# Antibody mutations at a pyrophosphokinase interface

The target is 2-amino-4-hydroxy-6-hydroxymethyldihydropteridine pyrophosphokinase from an Omnitrophica bacterium.

Target sequence: MVICYIGLGSNLGEREGNIKQALYLLKESRKIEIEKISSIIETEPVLPPHAPAQGRFLNAVVRIKTDLSPEELLSLLKEIERRMGRQPAPRFSPRIIDLDILLYGDRKIRKKTLEIPHPQIEERSFIKRLLKEVEE

Starting antibody Fv, with heavy (HC) and light (LC) chains each numbered sequentially: VH: EVKLVESGGGLVKPGGSLKLSCAASGFTLSNHTMSWVRQTADKRLEWVASIYVGGLTYYSGSVKGRFTISRDIARNILYLQMSSLRSEDTAMYYCARHNNDRHPLEHWGQGTLVTVSS VL: DVVVTQTPLSLPVSLGDQASISCRSSEVLEILKIFNDREWYLQKPGQSPKLLIYKISNRAPGVPDRFSGSGSGTDFTLKISRVEAEDLGVYYCFDGIVFPYKFGGGTKLEIK

Modelled complex:
């Protein structure tokens, strides 16, 4: 089993409830073991210049163990997003749920569809803070 | 003003079917988690089913496989399709709306009575 | 499934008394303890239930400050500092942390 870190974010609808539901679906899948979750924090959306305003995000990070490959884990996360009703939408649109692989063991992956460590870790300081909460 | 109005209750025989409706006004139904809660004659409250904002559904163990929660987003109506009804399903059925960020059952309808009897 | 135990089932009081109602949920998953979706509802005769307290200790809009909620771990409590006639009815606790959701069995607050 490999230790992985998943980012969870929501800025549409019942934001805390969306994070809780995503955690429930991750557990219900029986393909991962959830070990620890960070606090839930509120942040501003990251938008391109002059984009219309959006609601603020609730964010959390969860530490998991899995036997899934990085690609299989990504597929599970995308399936959960779809089941939660995430619609295809223009980039930077508000969304019910974002599920991102932040770290997958010590692996480094740079593919068109998958980048690990996730670029957001260096781009958004709150992600490093939330990761620290669950590494210990 | 948020308003929830249940209808479709009545007398039905064991093994029968019934479809409850909850007409919602003052808000867009698909932006909230919605629930059915029932109250039996002994005044116990029992959560029955929920439909999440994204459309996922959850059921209590006592009704799973027999009841289906659904919604008509265009008409702003929540439904509970009940099948294989039993005497223990006799209750007042309430429609309730969850608060967006806090998740409590903040708004309740007046209820519709379902009686399952020979 | 979560089991919610509410005590007492009947609470006879005189007006002006302090009242206390307790709920205990069975143990839930450690990782979900960050969620505190535990609530109190009041149902007065002939009415639908109404939200009093959410997230353990927050009063719903319009709820008088004589109502207070507290809790830690699996236990949560509703207190009424001075019971008034309008407070009579049946109180229900609720555990909304994970599906399936569960109500407590109810506490009838009534005049001695």
């Amino acid at each position: 089993m490999v230790i992985c870190y998943i980012g969870l974010g929501s800025n549409l609808g019942e934001r805390e409830g969306n994070i809780k539901q995503a955690l429930y679906l991750l557990k219900e899948s029986r393909k991962i073991e959830i070990e620890k979750i960070s606090s839930i924090i509120e942040t501003e959306p990251v938008l391109p210049p002059h984009a219309p305003a959006q609601g603020r995000f609730l964010n959390a990070v969860v530490r998991i163990k899995t036997d899934l490959s990085p690609e299989e884990l990504l597929s599970l996360l995308k399936e959960i997003e779809r089941r939660m009703g995430r619609q295809p939408a223009p980039r930077f649109s508000p969304r019910i749920i974002d599920l991102d692989i932040l770290l997958y063991g010590d692996r480094k992956i740079r593919k068109k569809t998958l980048e690990i460590p996730h670029p957001q870790i260096e781009e958004r300081s709150f992600i490093k803070r939330l990761l620290k909460e669950v590494e210990e | 003003e948020v308003k929830l109005v249940e209808s479709g209750g009545g007398l039905v025989k064991p093994g029968g079917s019934l479809k409850l409706s909850c007409a919602a006004s003052g808000f867009t139904l698909s932006n909230h988690t919605m629930s059915w809660v029932r109250q039996t004659a002994d005044k116990r409250l029992e959560w029955v089913a929920s439909i999440y904002v994204g459309g996922l559904t959850y059921y209590s163990g006592s009704v799973k496989g027999r009841f289906t929660i659904s919604r008509d987003i265009a008409r702003n109506i929540l439904y509970l399709q009940m099948s294989s009804l039993r005497s223990e399903d006799t209750a007042m059925y309430y429609c309730a709306r969850h608060n967006n960020d806090r998740h409590p059952l903040e708004h309740w309808g007046q209820g519709t009575l379902v009686t399952v009897s020979s | 499934d979560v089991v919610v135990t509410q005590t007492p089932l009947s609470l006879p009081v005189s007006l002006g008394d302090q009242a206390s109602i307790s709920c205990r949920s069975s143990e839930v998953l450690e990782i979900l303890k960050i969620f505190n979706d535990r609530e109190w509802y009041l149902q007065k005769p002939g009415q639908s239930p109404k939200l009093l307290i959410y997230k353990i200790s927050n009063r719903a809009p319009g709820v008088p400050d004589r109502f207070s909620g507290s809790g830690s771990g699996t236990d949560f409590t509703l207190k009424i500092s001075r019971v008034e006639a309008e407070d009579l009815g049946v109180y229900y606790c609720f555990d909304g942390i994970v599906f399936p959701y569960k109500f407590g069995g109810g506490t009838k607050l009534e005049i001695k």

All structures here are models, and every effect on binding is estimated from them, with no experimental test.

## CDR-L3, CDR-H2 and the target's helices

The first candidate carries LC F99P in CDR-L3, and the predicted effect is positive. The phenylalanine only grazes target Y24, whereas proline packs against it, so the compact ring probably fits this helical tyrosine better. Although LC I34 loses contact with target I40, this candidate becomes the template, the best design so far, on which the next is built.

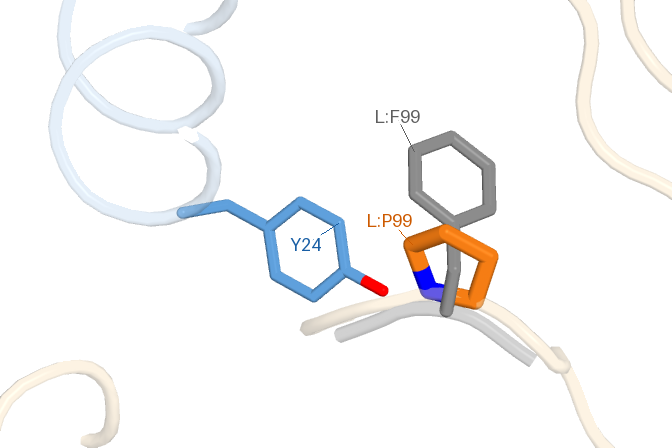
LC F99P beside target Y24, with the old side chain in gray, the new one in orange and the target in blue. Here and below, any dashes link polar atoms that lie close in one sampled model; only those that persist from model to model count as bonds in the text.

HC Y52N, in CDR-H2, is predicted to be severely damaging. Tyrosine rests against target Q21, while the shorter asparagine merely brushes target M84. Elsewhere, HC T33 loses its backbone hydrogen bond to target E14, HC L56 leaves target R83, and HC Y58 shifts its packing from target Y24 to Q21. The ring seems to help seat the surrounding loops, and the template keeps it.

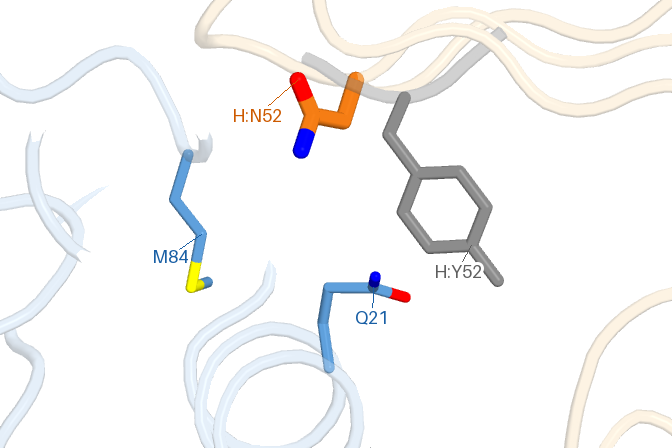
HC Y52N with target Q21 and M84.

In the same loop, HC L56I is predicted to be tolerated, with no clear change. Leucine touches target L25 and R83, and isoleucine touches R83 and M84. Trading one hydrophobic partner for another appears to be an even exchange, and leucine stays.

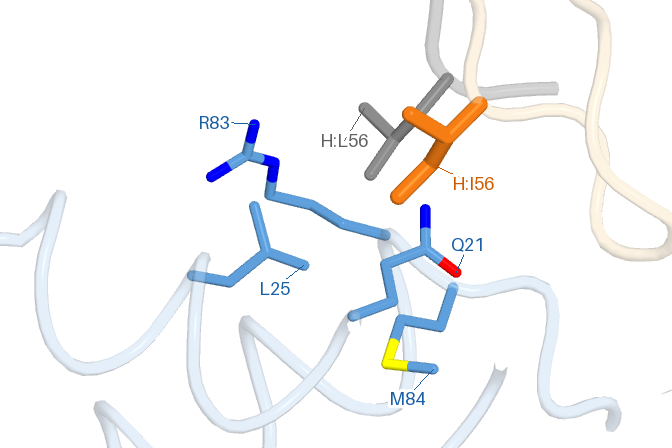
HC L56I among target Q21, L25, R83 and M84.

## Around target G13 to K20

The next candidate pairs HC V53I in CDR-H2 with HC H98N in CDR-H3, and is predicted to be advantageous. Valine lies against target I96, while the longer isoleucine meets target loop residues G13 and E14. HC position 98 only skims target E14 before and after, and LC I34 regains target I40. The new loop packing is a plausible cause, but neither mutation is tested alone. Both enter the template.

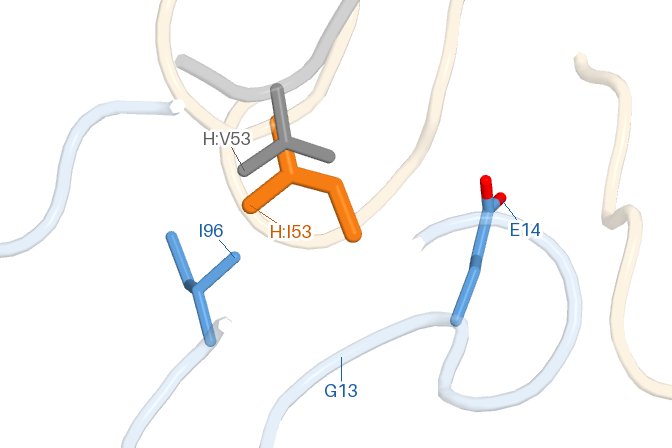
HC V53I with target G13, E14 and I96.

For HC D101N in CDR-H3 together with LC V98Y in CDR-L3, the predicted effect is negative. Aspartate forms a salt bridge with target R15, packs against E14 and hydrogen bonds to the E16 backbone. Neutral asparagine escapes the nearby negative charge of target E16 but gives up those interactions. LC position 98 contacts target Y24 either way. The lost salt bridge is the likelier cause, though the pairing leaves this open, and neither mutation is kept.

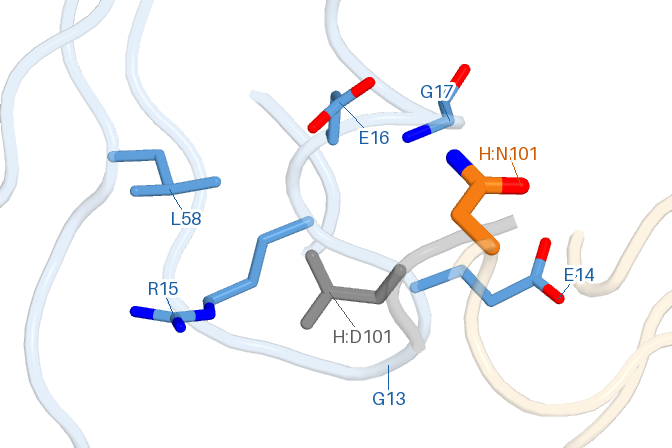
HC D101N near target E14, R15 and E16.

Combining HC N100Y in CDR-H3 with LC G96A in CDR-L3 is predicted to be damaging. Asparagine sits at the fringe of target E14, E16 and G17, whereas tyrosine packs against target G13 and hydrogen bonds to its backbone. LC position 96 keeps its backbone hydrogen bond to target K20. These contacts do not explain the decline, and the template stands.

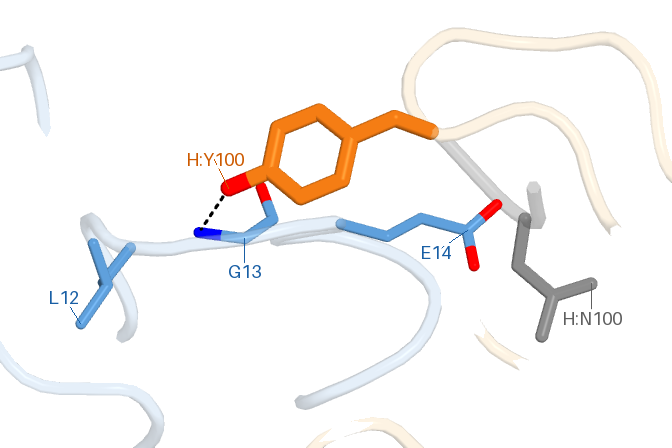
HC N100Y with target L12, G13 and E14, the old binder superposed on the new pose.

## CDR-H2 and the light-chain loops

HC G54Q and HC Y58W, both in CDR-H2, have a strongly negative predicted effect. Glycine hardly reaches the target, while glutamine hydrogen bonds to target N18 and leans on I96. Tryptophan preserves the tyrosine's hydrogen bond to target Q21 and its contact with Y24, and adds packing against Q21 and L25. HC R102 also gains contacts, including a salt bridge with target E14.

However, HC T33 loses its backbone hydrogen bond to target E14, HC I53 leaves target G13, and HC L56 leaves target L25. The added bulk may displace contacts worth more than those it creates, though neither mutation can be singled out. Both are dropped.

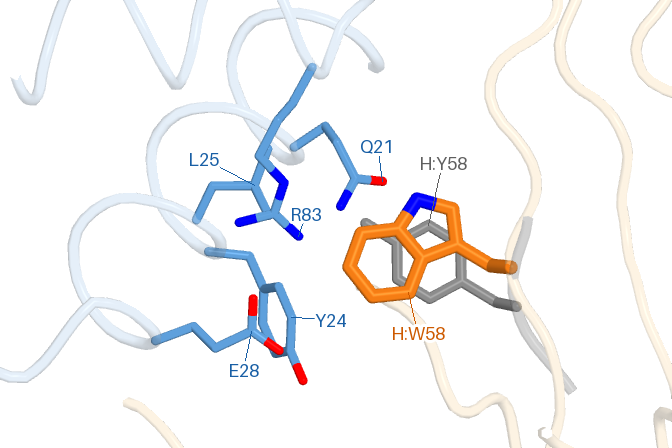
HC Y58W with target Q21, Y24, L25, E28 and R83.

LC I31V, in CDR-L1, is predicted to be neutral. Isoleucine contacts target I34 on a strand, and valine holds that contact while adding target I37. Either branched side chain seems to suit this hydrophobic patch, and the template retains isoleucine.

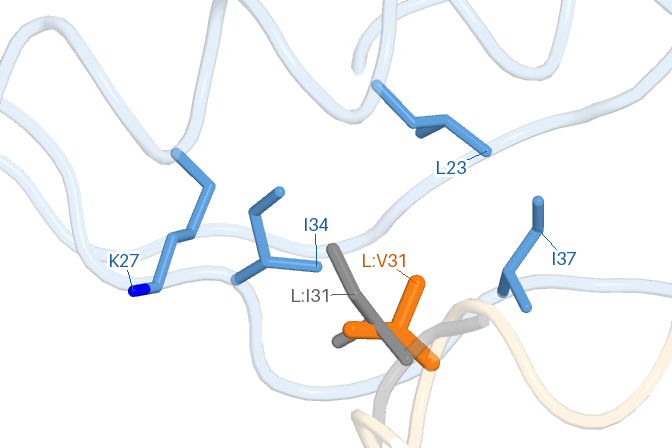
LC I31V among target L23, K27, I34 and I37.

With LC G96D in CDR-L3, predicted binding is about the same. The hydrogen bond to target K20 survives, presumably because it uses the binder's backbone and needs no particular side chain. The mutation is not carried forward.

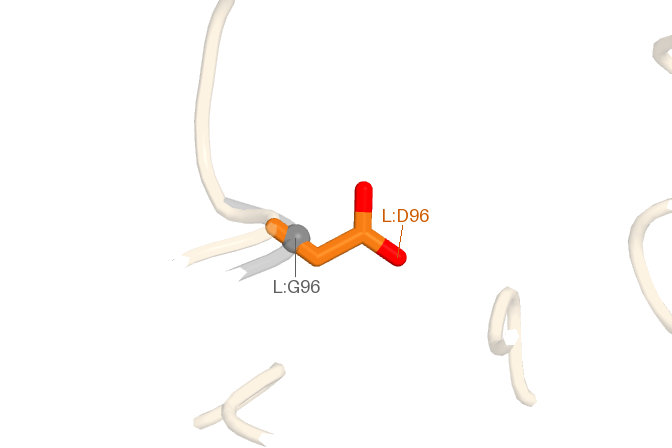
LC G96D, with no target residue near enough to draw.

The candidate bearing HC Y58A in CDR-H2 and LC F35L in CDR-L1 is predicted to be severely damaged. In the template, HC Y58 engages target Q21 and Y24, and LC F35 lies across target E16, K20, L23 and I40. The candidate cannot be placed reliably on the target, so its contacts are unknown. Removing both aromatic rings probably strips away important packing, but their shares cannot be separated. The template keeps both rings.

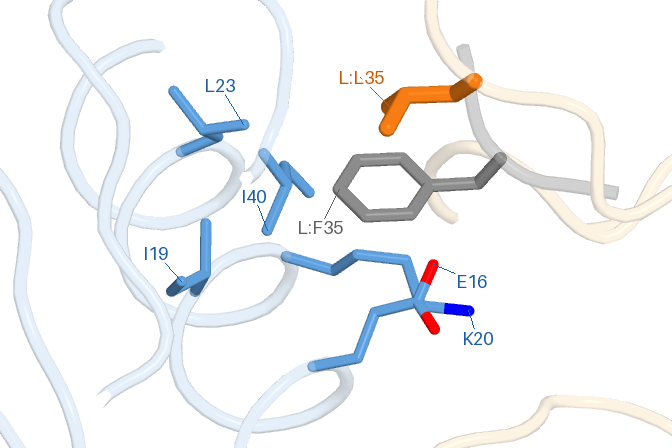
LC F35L with target E16, I19, K20, L23 and I40.

For HC Y58F alone, the predicted effect is negative. Phenylalanine packs against target Q21 and Y24 but, lacking the hydroxyl, cannot hydrogen bond to Q21. This suggests that the bond adds something beyond the ring's packing, although retaining it is not enough in the earlier tryptophan candidate. Tyrosine remains.

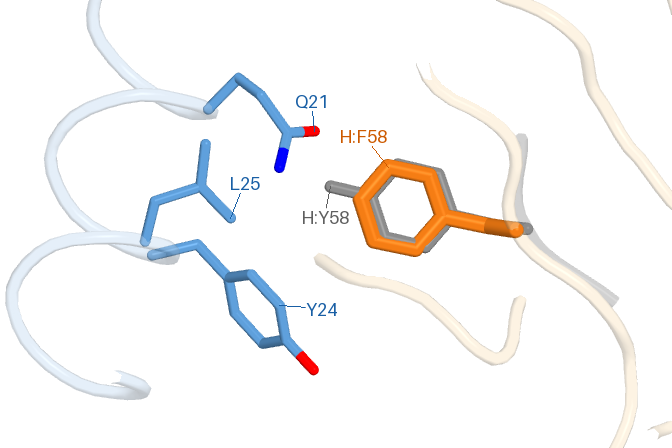
HC Y58F beside target Q21, Y24 and L25.

## The light chain along target E16 to K27

LC L32F, in CDR-L1, is predicted to be advantageous. Leucine contacts target L23, and phenylalanine spans both L23 and Y24. Meanwhile HC L56 gains target M84, and LC V98 eases away from target Y24. The broader ring probably covers this hydrophobic helix face more fully, and it joins the template.

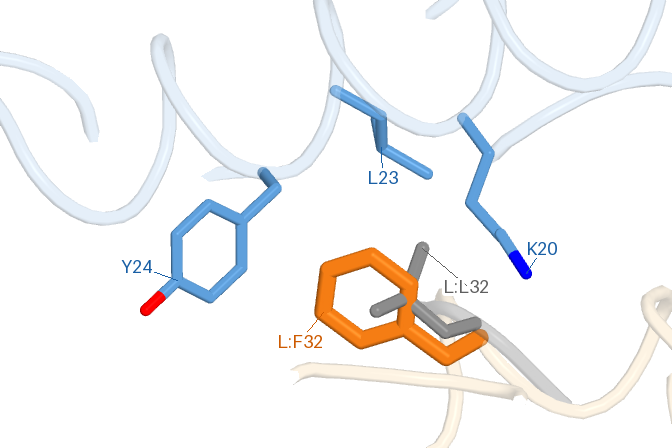
LC L32F with target K20, L23 and Y24.

LC V98L, in CDR-L3, is predicted to be tolerated, without clear benefit. Leucine packs against target Y24, which valine now only grazes, and LC F32 picks up target K27. Yet LC P99 loses its own hold on Y24, so these neighbors may compete for the same surface. Valine stays.

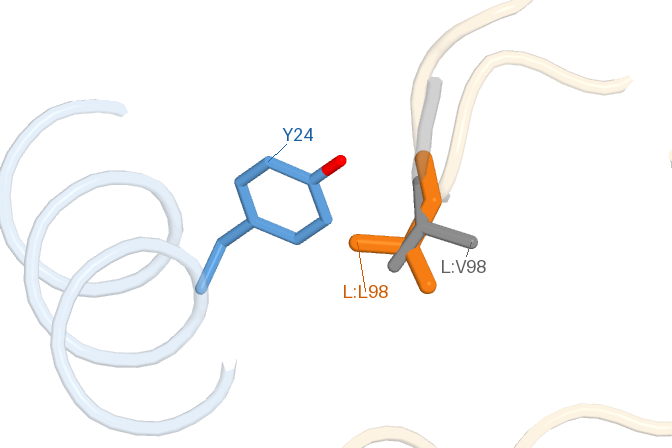
LC V98L next to target Y24.

The predicted effect of LC G96S is neutral. Like alanine and aspartate, serine preserves the backbone hydrogen bond to target K20, again suggesting that the side chain matters little to this contact. The template is unchanged.

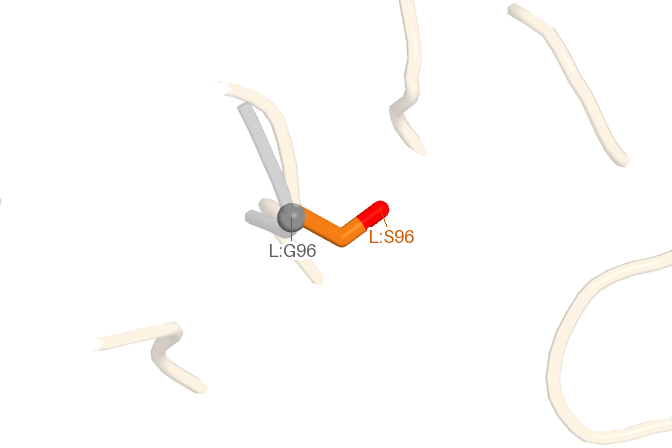
LC G96S, which has no target residue close enough to show.

LC K55R, in CDR-L2, is predicted to be damaging. Both lysine and arginine form a salt bridge with target E16, so the difference appears to lie elsewhere. HC D101 loses its salt bridge with target R15 and, while gaining a hydrogen bond to the target E16 backbone, comes close to that residue's negative charge. A conservative swap may thus upset a neighboring charge pair, and lysine is retained.

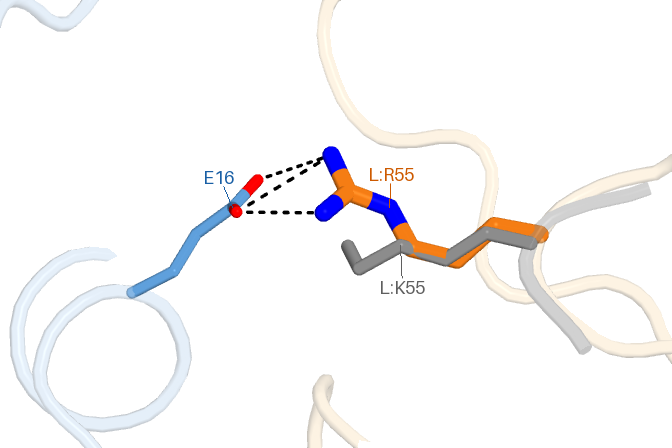
LC K55R facing target E16.

## The whole interface

The best design carries HC V53I, HC H98N, LC L32F and LC F99P. Its predicted binding is far better than that of the starting antibody, and its interface is modeled with confidence.

Final sequence: VH: EVKLVESGGGLVKPGGSLKLSCAASGFTLSNHTMSWVRQTADKRLEWVASIYIGGLTYYSGSVKGRFTISRDIARNILYLQMSSLRSEDTAMYYCARNNNDRHPLEHWGQGTLVTVSS VL: DVVVTQTPLSLPVSLGDQASISCRSSEVLEIFKIFNDREWYLQKPGQSPKLLIYKISNRAPGVPDRFSGSGSGTDFTLKISRVEAEDLGVYYCFDGIVPPYKFGGGTKLEIK

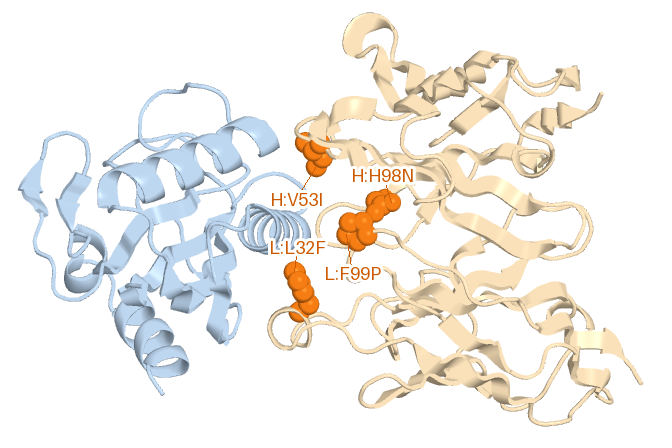
The final complex, with the target in pale blue, the binder in pale orange and side chains that differ from the start as orange spheres.

The predictions favor close hydrophobic cover of target L23 and Y24, with phenylalanine at LC 32 and proline at LC 99, alongside the existing LC F35. Around target Q21 they favor tyrosines at HC 52 and HC 58, the latter apparently for its hydroxyl as well as its ring. Branched aliphatic side chains suit HC 56 and LC 31, and isoleucine at HC 53 is favored when accompanied by HC N98.

Among polar contacts, the favored models pair aspartate at HC 101 with target R15, lysine at LC 55 with target E16, and aspartate at LC 37 with target K20. They also preserve backbone hydrogen bonds from HC T33 to target E14 and from LC 96 and 97 to target K20, with glycine, serine or aspartate all acceptable at LC 96.

The predictions argue against shrinking the tyrosines at HC 52 and 58, enlarging HC 54 and 58 together, or disturbing the salt bridge to target R15. Additional contacts alone do not guarantee a predicted gain, particularly when established ones give way.